# Side-chain changes in a minibinder against a DUF6075 family protein

The starting design was a 72-residue minibinder that set two helices against its target, a DUF6075 family protein from Halalkalibacter alkalisediminis. All structures and binding outcomes here are predictions, with no experimental measurements behind them.

Target sequence: MFLSYEHEKAFFSIREEAAGKYKNNKEYMSVAFLMAGNEELKQKMKPYFDMDEGFFKSALMFEKEDFSTSLQVMAKLAVHLFNNNETVDPLDLIGYLDEDNFELALQVIKFRKYGLDQGYTAKDGNMMIR

Starting binder: MSPEERRDLEIELAQLRQVLEKVKAKLAENRALAGSGSPRRQARYRREADRDERQIAQLELHIRRAEEKLAQ

Predicted complex (target, then binder):
Amino acid sequence: MFLSYEHEKAFFSIREEAAGKYKNNKEYMSVAFLMAGNEELKQKMKPYFDMDEGFFKSALMFEKEDFSTSLQVMAKLAVHLFNNNETVDPLDLIGYLDEDNFELALQVIKFRKYGLDQGYTAKDGNMMIR
Amino acid sequence: MSPEERRDLEIELAQLRQVLEKVKAKLAENRALAGSGSPRRQARYRREADRDERQIAQLELHIRRAEEKLAQ
Repeated sequence: MFLSYEHEKAFFSIREEAAGKYKNNKEYMSVAFLMAGNEELKQKMKPYFDMDEGFFKSALMFEKEDFSTSLQVMAKLAVHLFNNNETVDPLDLIGYLDEDNFELALQVIKFRKYGLDQGYTAKDGNMMIR
Repeated sequence: MSPEERRDLEIELAQLRQVLEKVKAKLAENRALAGSGSPRRQARYRREADRDERQIAQLELHIRRAEEKLAQ
């Protein structure tokens, strides 16, 4: 479920940039979902996330980018949901994330499980069944 | 290419090779699981194996491209 109308708009804008075979791929779209929910996270991760070639340069990203502790947890979550090349301790989600980022983390985990087939609109909109 | 660009590419190549080995191991496991159990379970693991095979092809392409750049 999207956190807001702005989150939903940003997600579909990023998805539109993806090659067609990735637009419905939960691994790739989970990264897009996270980036859409946090602008600083997006700016730091997007240069390393290639949705045309299907490669996430996560090792280079962590080498080059200066993440706050909370954003590092979010970036590790993105890589974890993408290909399990990082691990995330649930206590780090609880301990380091503010309310907005914690809710975003919970919703991306749900998104990774169900994809867009949930049929939900943004949090402040009406739910729709698809 | 600059020494920094070469270092970055070597970091990327090391990651690509690490991920490739993980996916190859996952493919072998999914193929084994696809060989037993109910027809529905076999079909599920066959689909997972097919996905792994496609991912391996992508990783090998990226590795080849990185190796070609480093050879220049």

On helix 1, binder E4 and D8 formed salt bridges with target K64, binder R7 with target E63, and binder E12 with target K57. Binder I11 lay against target A59, L60 and E63, and binder L16 against target F55. Binder Q15 hydrogen-bonded to the target where a loop runs into a helix, and binder K22 reached target N85.

On helix 2, binder Q58, H62 and R65 gathered around E53 in that target loop, while binder R51 paired with target E27.

## 1. Q15Y

Introduced into the binder, Q15Y compromised the predicted affinity. The glutamine had hydrogen-bonded to the backbone of target F56, S58 and A59, and to the S58 side chain. The tyrosine could not be placed reliably. An amide donates and accepts hydrogen bonds through separate atoms, an arrangement that a phenol probably could not reproduce.

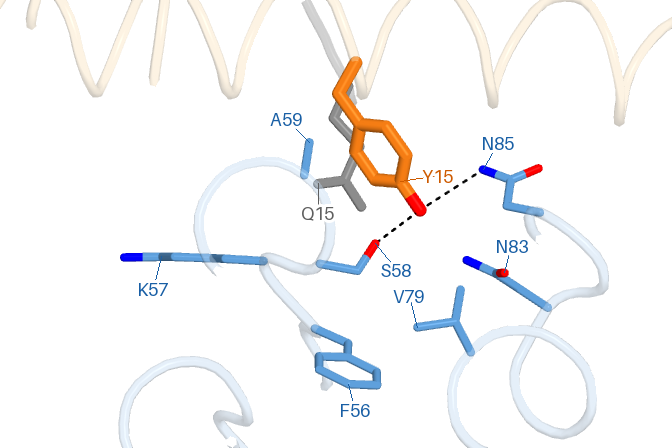
Binder Q15Y near target F56, S58 and A59, with the old side chain in gray, the new one in orange and target residues in blue. The close-ups each come from a single predicted structure, whose polar contacts are dashed; the text follows the consensus of the predictions, so the two can differ.

## 2. Q15W

Calculations indicated that Q15W strongly disfavored complex formation. No dependable geometry replaced the glutamine's hydrogen bonds. Tryptophan has a donor but no comparable acceptor, and its rigid rings may have been too large to approach the target backbone.

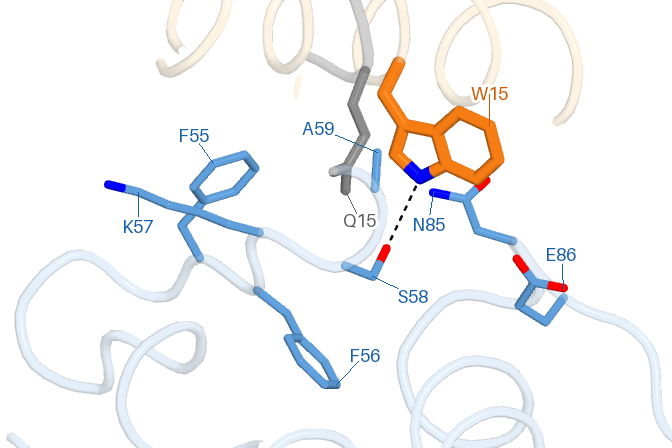
Binder Q15W beside target F55, F56, S58 and A59.

## 3. Q15H

With Q15H in the binder, the expected affinity fell. Histidine can both donate and accept, yet it found no clear position where glutamine had gripped the target. This suggested that the site needed a particular reach and spacing of polar atoms.

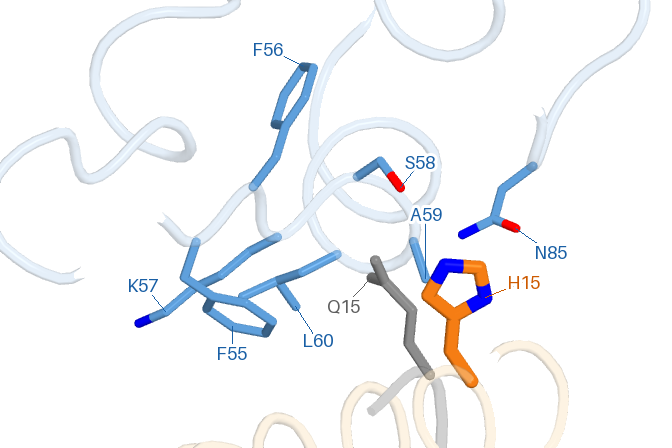
Binder Q15H with target residues F55 through L60.

## 4. R51Y

After R51Y, affinity was predicted to decrease. The arginine, on helix 2, had formed a salt bridge with target E27 while lying near the like charge of target R112. The tyrosine's placement was uncertain. Removing the charge would end both attraction and repulsion, so the contacts alone did not settle the cause.

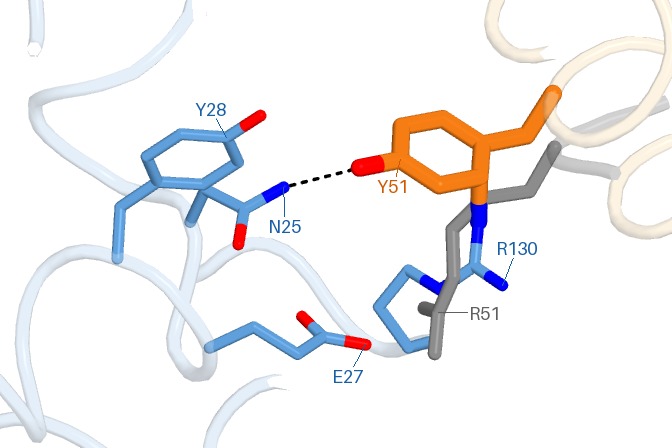
Binder R51Y near target N25, E27 and Y28.

## 5. Q58V

The Q58V candidate conserved the predicted affinity, and the parent sequence was retained. The glutamine had hydrogen-bonded to the backbone of target E53, whereas valine made no lasting contact. Binder R51 also lost its bridge to target E27, and binder H62 its packing against target F55. These interactions apparently contributed little on balance.

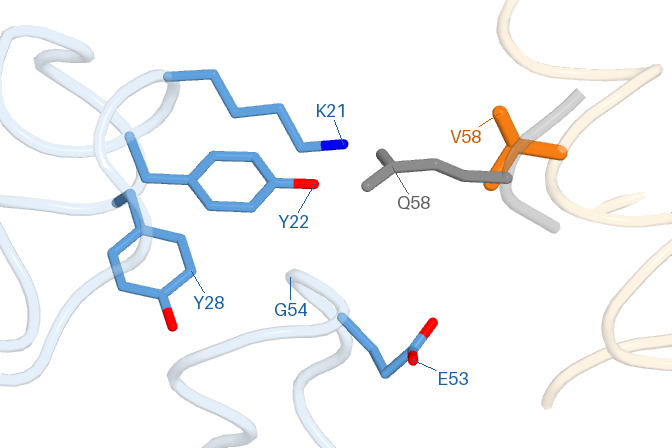
Binder Q58V with target Y22, E53 and G54.

## 6. Q15L

By calculation, Q15L heavily disfavored association with the target. Leucine is close to glutamine in size, but its side chain cannot hydrogen-bond to target F56, S58 or A59, and it had no well-defined placement. Bulk alone therefore seemed a poor explanation for the losses at this position. What the substitutions shared was removal of the amide.

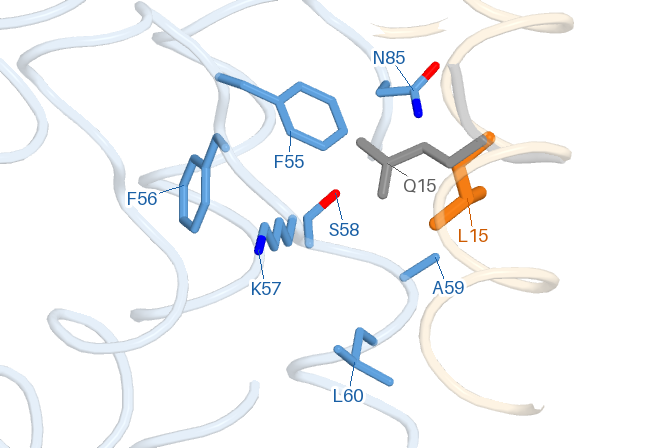
Binder Q15L, laid onto the earlier design's pose, near target F56, S58 and A59.

## 7. R65N

When the binder carried R65N, its modelled affinity held steady, and the mutation was not kept. The shorter, neutral asparagine gave up the salt bridge to target E53 and found no regular partner. Surface salt bridges often yield little because water competes for both charges, which may have applied here.

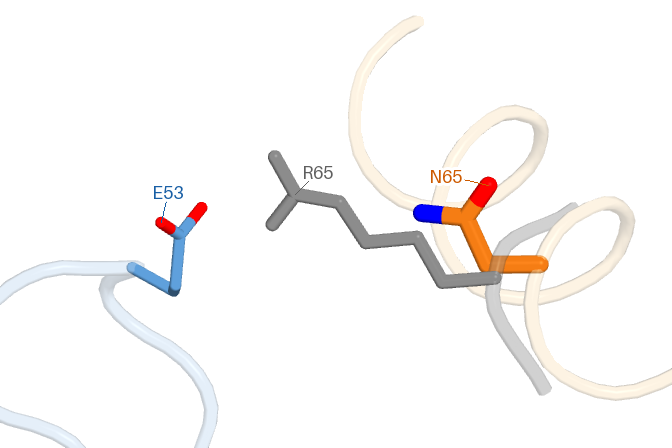
Binder R65N opposite target E53.

## 8. H62L

With H62L, affinity was predicted to increase, and this candidate became the parent sequence. The histidine had rested against target E53 and F55 and hydrogen-bonded to the E53 backbone. Leucine kept the packing without the bond. A nonpolar side chain plausibly suited the phenylalanine ring better and cost less to withdraw from water.

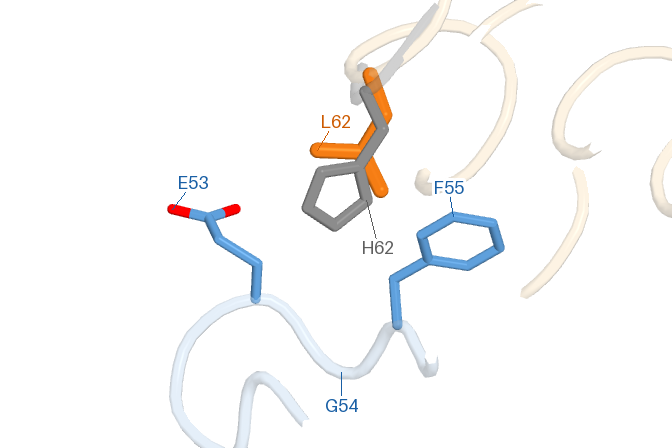
Binder H62L beside target E53, G54 and F55.

## 9. Q15Y

Introduced into the new parent sequence, Q15Y severely compromised the computed affinity. The glutamine had retained its hydrogen bonds and now lay against target F55 as well as A59. Tyrosine again lacked a reliable position, suggesting that the change on helix 2 had not eased the dependence on this amide.

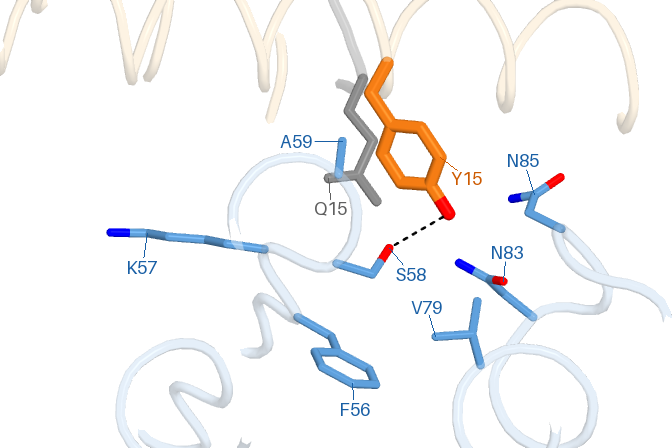
Binder Q15Y near target F56, S58, A59 and N85.

## 10. L59V

Calculations indicated that L59V was neutral toward complex formation, so leucine stayed. From helix 2 it had touched target F55, a contact that the shorter valine did not sustain. Binder L16 and L62 also lay near that ring and perhaps made the contact dispensable.

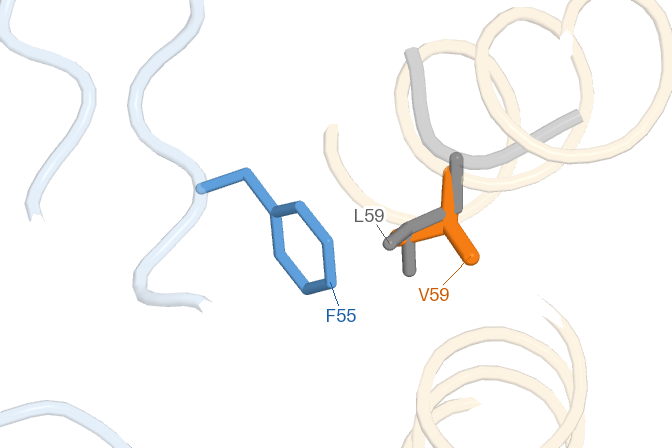
Binder L59V next to target F55.

## 11. Q58H

Once the binder carried Q58H, its expected affinity rose, and the mutation joined H62L in the parent sequence. In this background, glutamine had hydrogen-bonded to target Y22 and the backbone of target E53. Histidine instead bonded to the backbone of both E53 and G54. Since valine had earlier been tolerated, the gain probably reflected a better fit to the loop at a position where glutamine offered little.

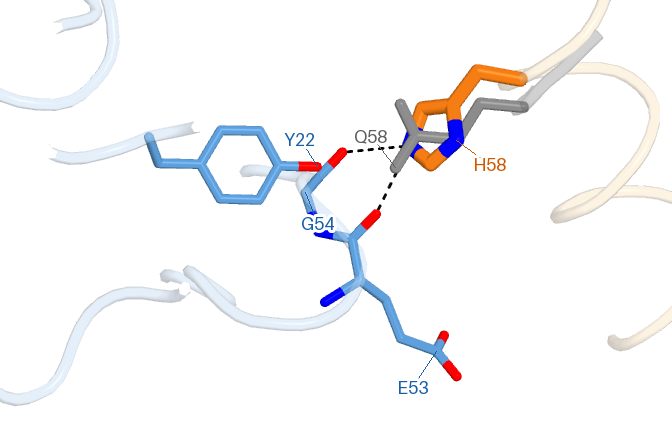
Binder Q58H among target Y22, E53 and G54.

## 12. R51E

Following R51E, the predicted affinity stayed put, and arginine was retained. Reversing the charge removed the salt bridge to target E27 and left no persistent contact. The bridge thus appeared dispensable, making its loss a doubtful explanation for the earlier tyrosine result.

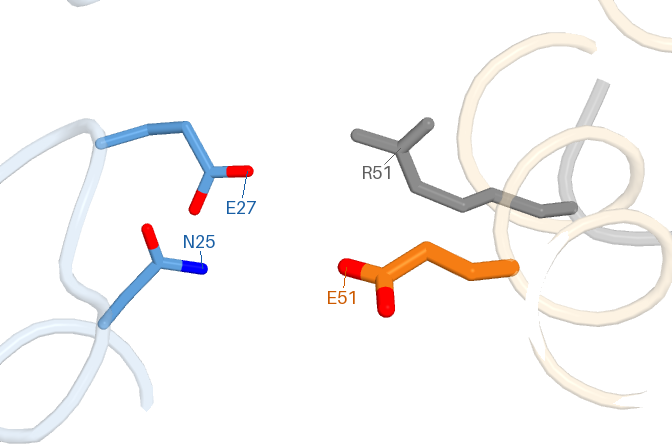
Binder R51E near target N25 and E27.

## 13. R65N

Placed in the current parent sequence, R65N conserved the modelled affinity and was not carried forward. The salt bridge to target E53 again disappeared without replacement. The same result in both backgrounds strengthened the inference that this pairing was peripheral.

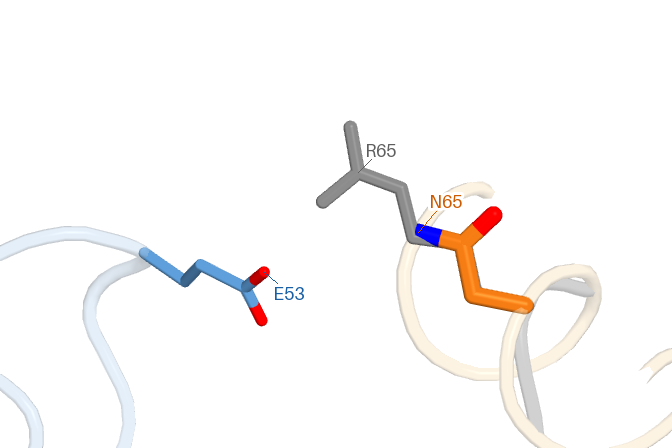
Binder R65N shown with target E53.

## 14. A66Y

Calculations indicated that A66Y favored complex formation, and it entered the parent sequence. Alanine had made no consistent contact from helix 2, whereas tyrosine reached target F55. Binder E12 also gained packing against that ring, and binder H58 against target G54. Meanwhile, binder E12 lost its bridge to target K57, and binder L59 its contact with target F55. The added aromatic packing probably helped outweigh those losses.

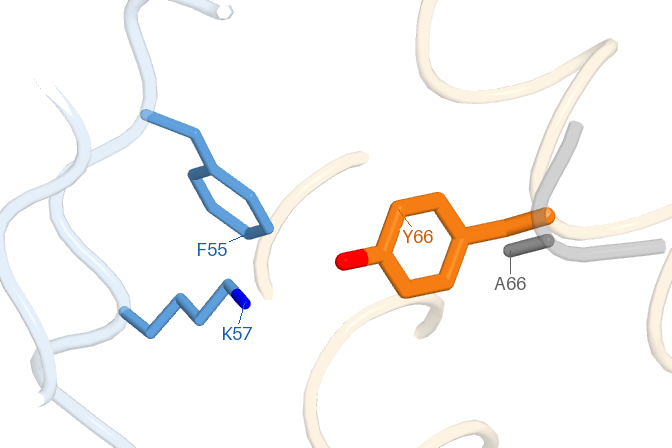
Binder A66Y beside target F55 and K57.

## 15. E12D

With E12D in the binder, the predicted affinity rose, and the mutation was kept. On helix 1, glutamate had lain against target F55, K57 and L60. Aspartate, with the same charge and one methylene fewer, gave up the L60 contact, while binder Y66 gained a hydrogen bond to target K57. The shorter side chain may have let the tyrosine and lysine settle together.

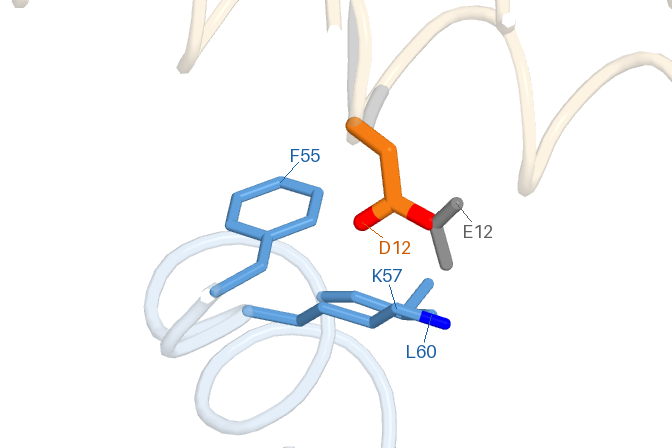
Binder E12D with target F55, K57 and L60.

## 16. R51L

After R51L, affinity was predicted to stay about the same, leaving the parent sequence unchanged. By now the arginine had no stable target contact, and leucine made none either, consistent with a position outside the working interface.

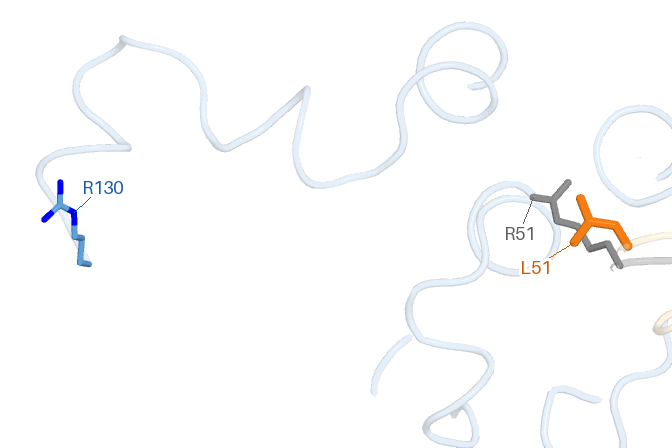
Binder R51L near target R130.

## The resulting design

The best design combined E12D, Q58H, H62L and A66Y. It was predicted to bind far better than the starting design, and its interface was modelled with confidence.

Final binder: MSPEERRDLEIDLAQLRQVLEKVKAKLAENRALAGSGSPRRQARYRREADRDERQIAHLELLIRRYEEKLAQ

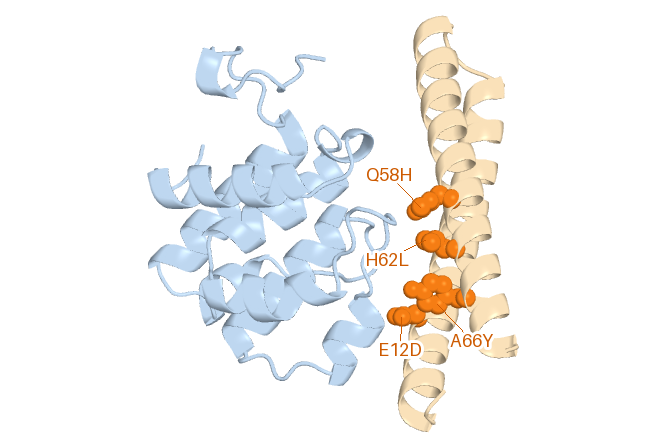
The whole final complex, with the target in pale blue, the binder in pale orange and the side chains changed from the start as orange spheres.

## What this target wants from a binder

Most clearly, the predictions favored glutamine at binder position 15, bonded to the backbone of target F56, S58 and A59. Tyrosine, tryptophan, histidine and leucine were all disfavored there.

Around target F55, they favored nonpolar and aromatic packing from binder L62 and Y66. They also preferred histidine at binder position 58, facing the backbone of target E53 and G54, and the shorter acid at binder position 12, beside target K57. Binder E4, D8, I11, L16, Q18 and K22 made contacts in the final model, but their importance went untested.

The salt bridges from binder R51 and R65 appeared to add little, although tyrosine at position 51 was disfavored for unclear reasons. Overall, the predictions favored preserving the binder's Q15 amide while fitting side chains closely to the target loop from E53 to K57.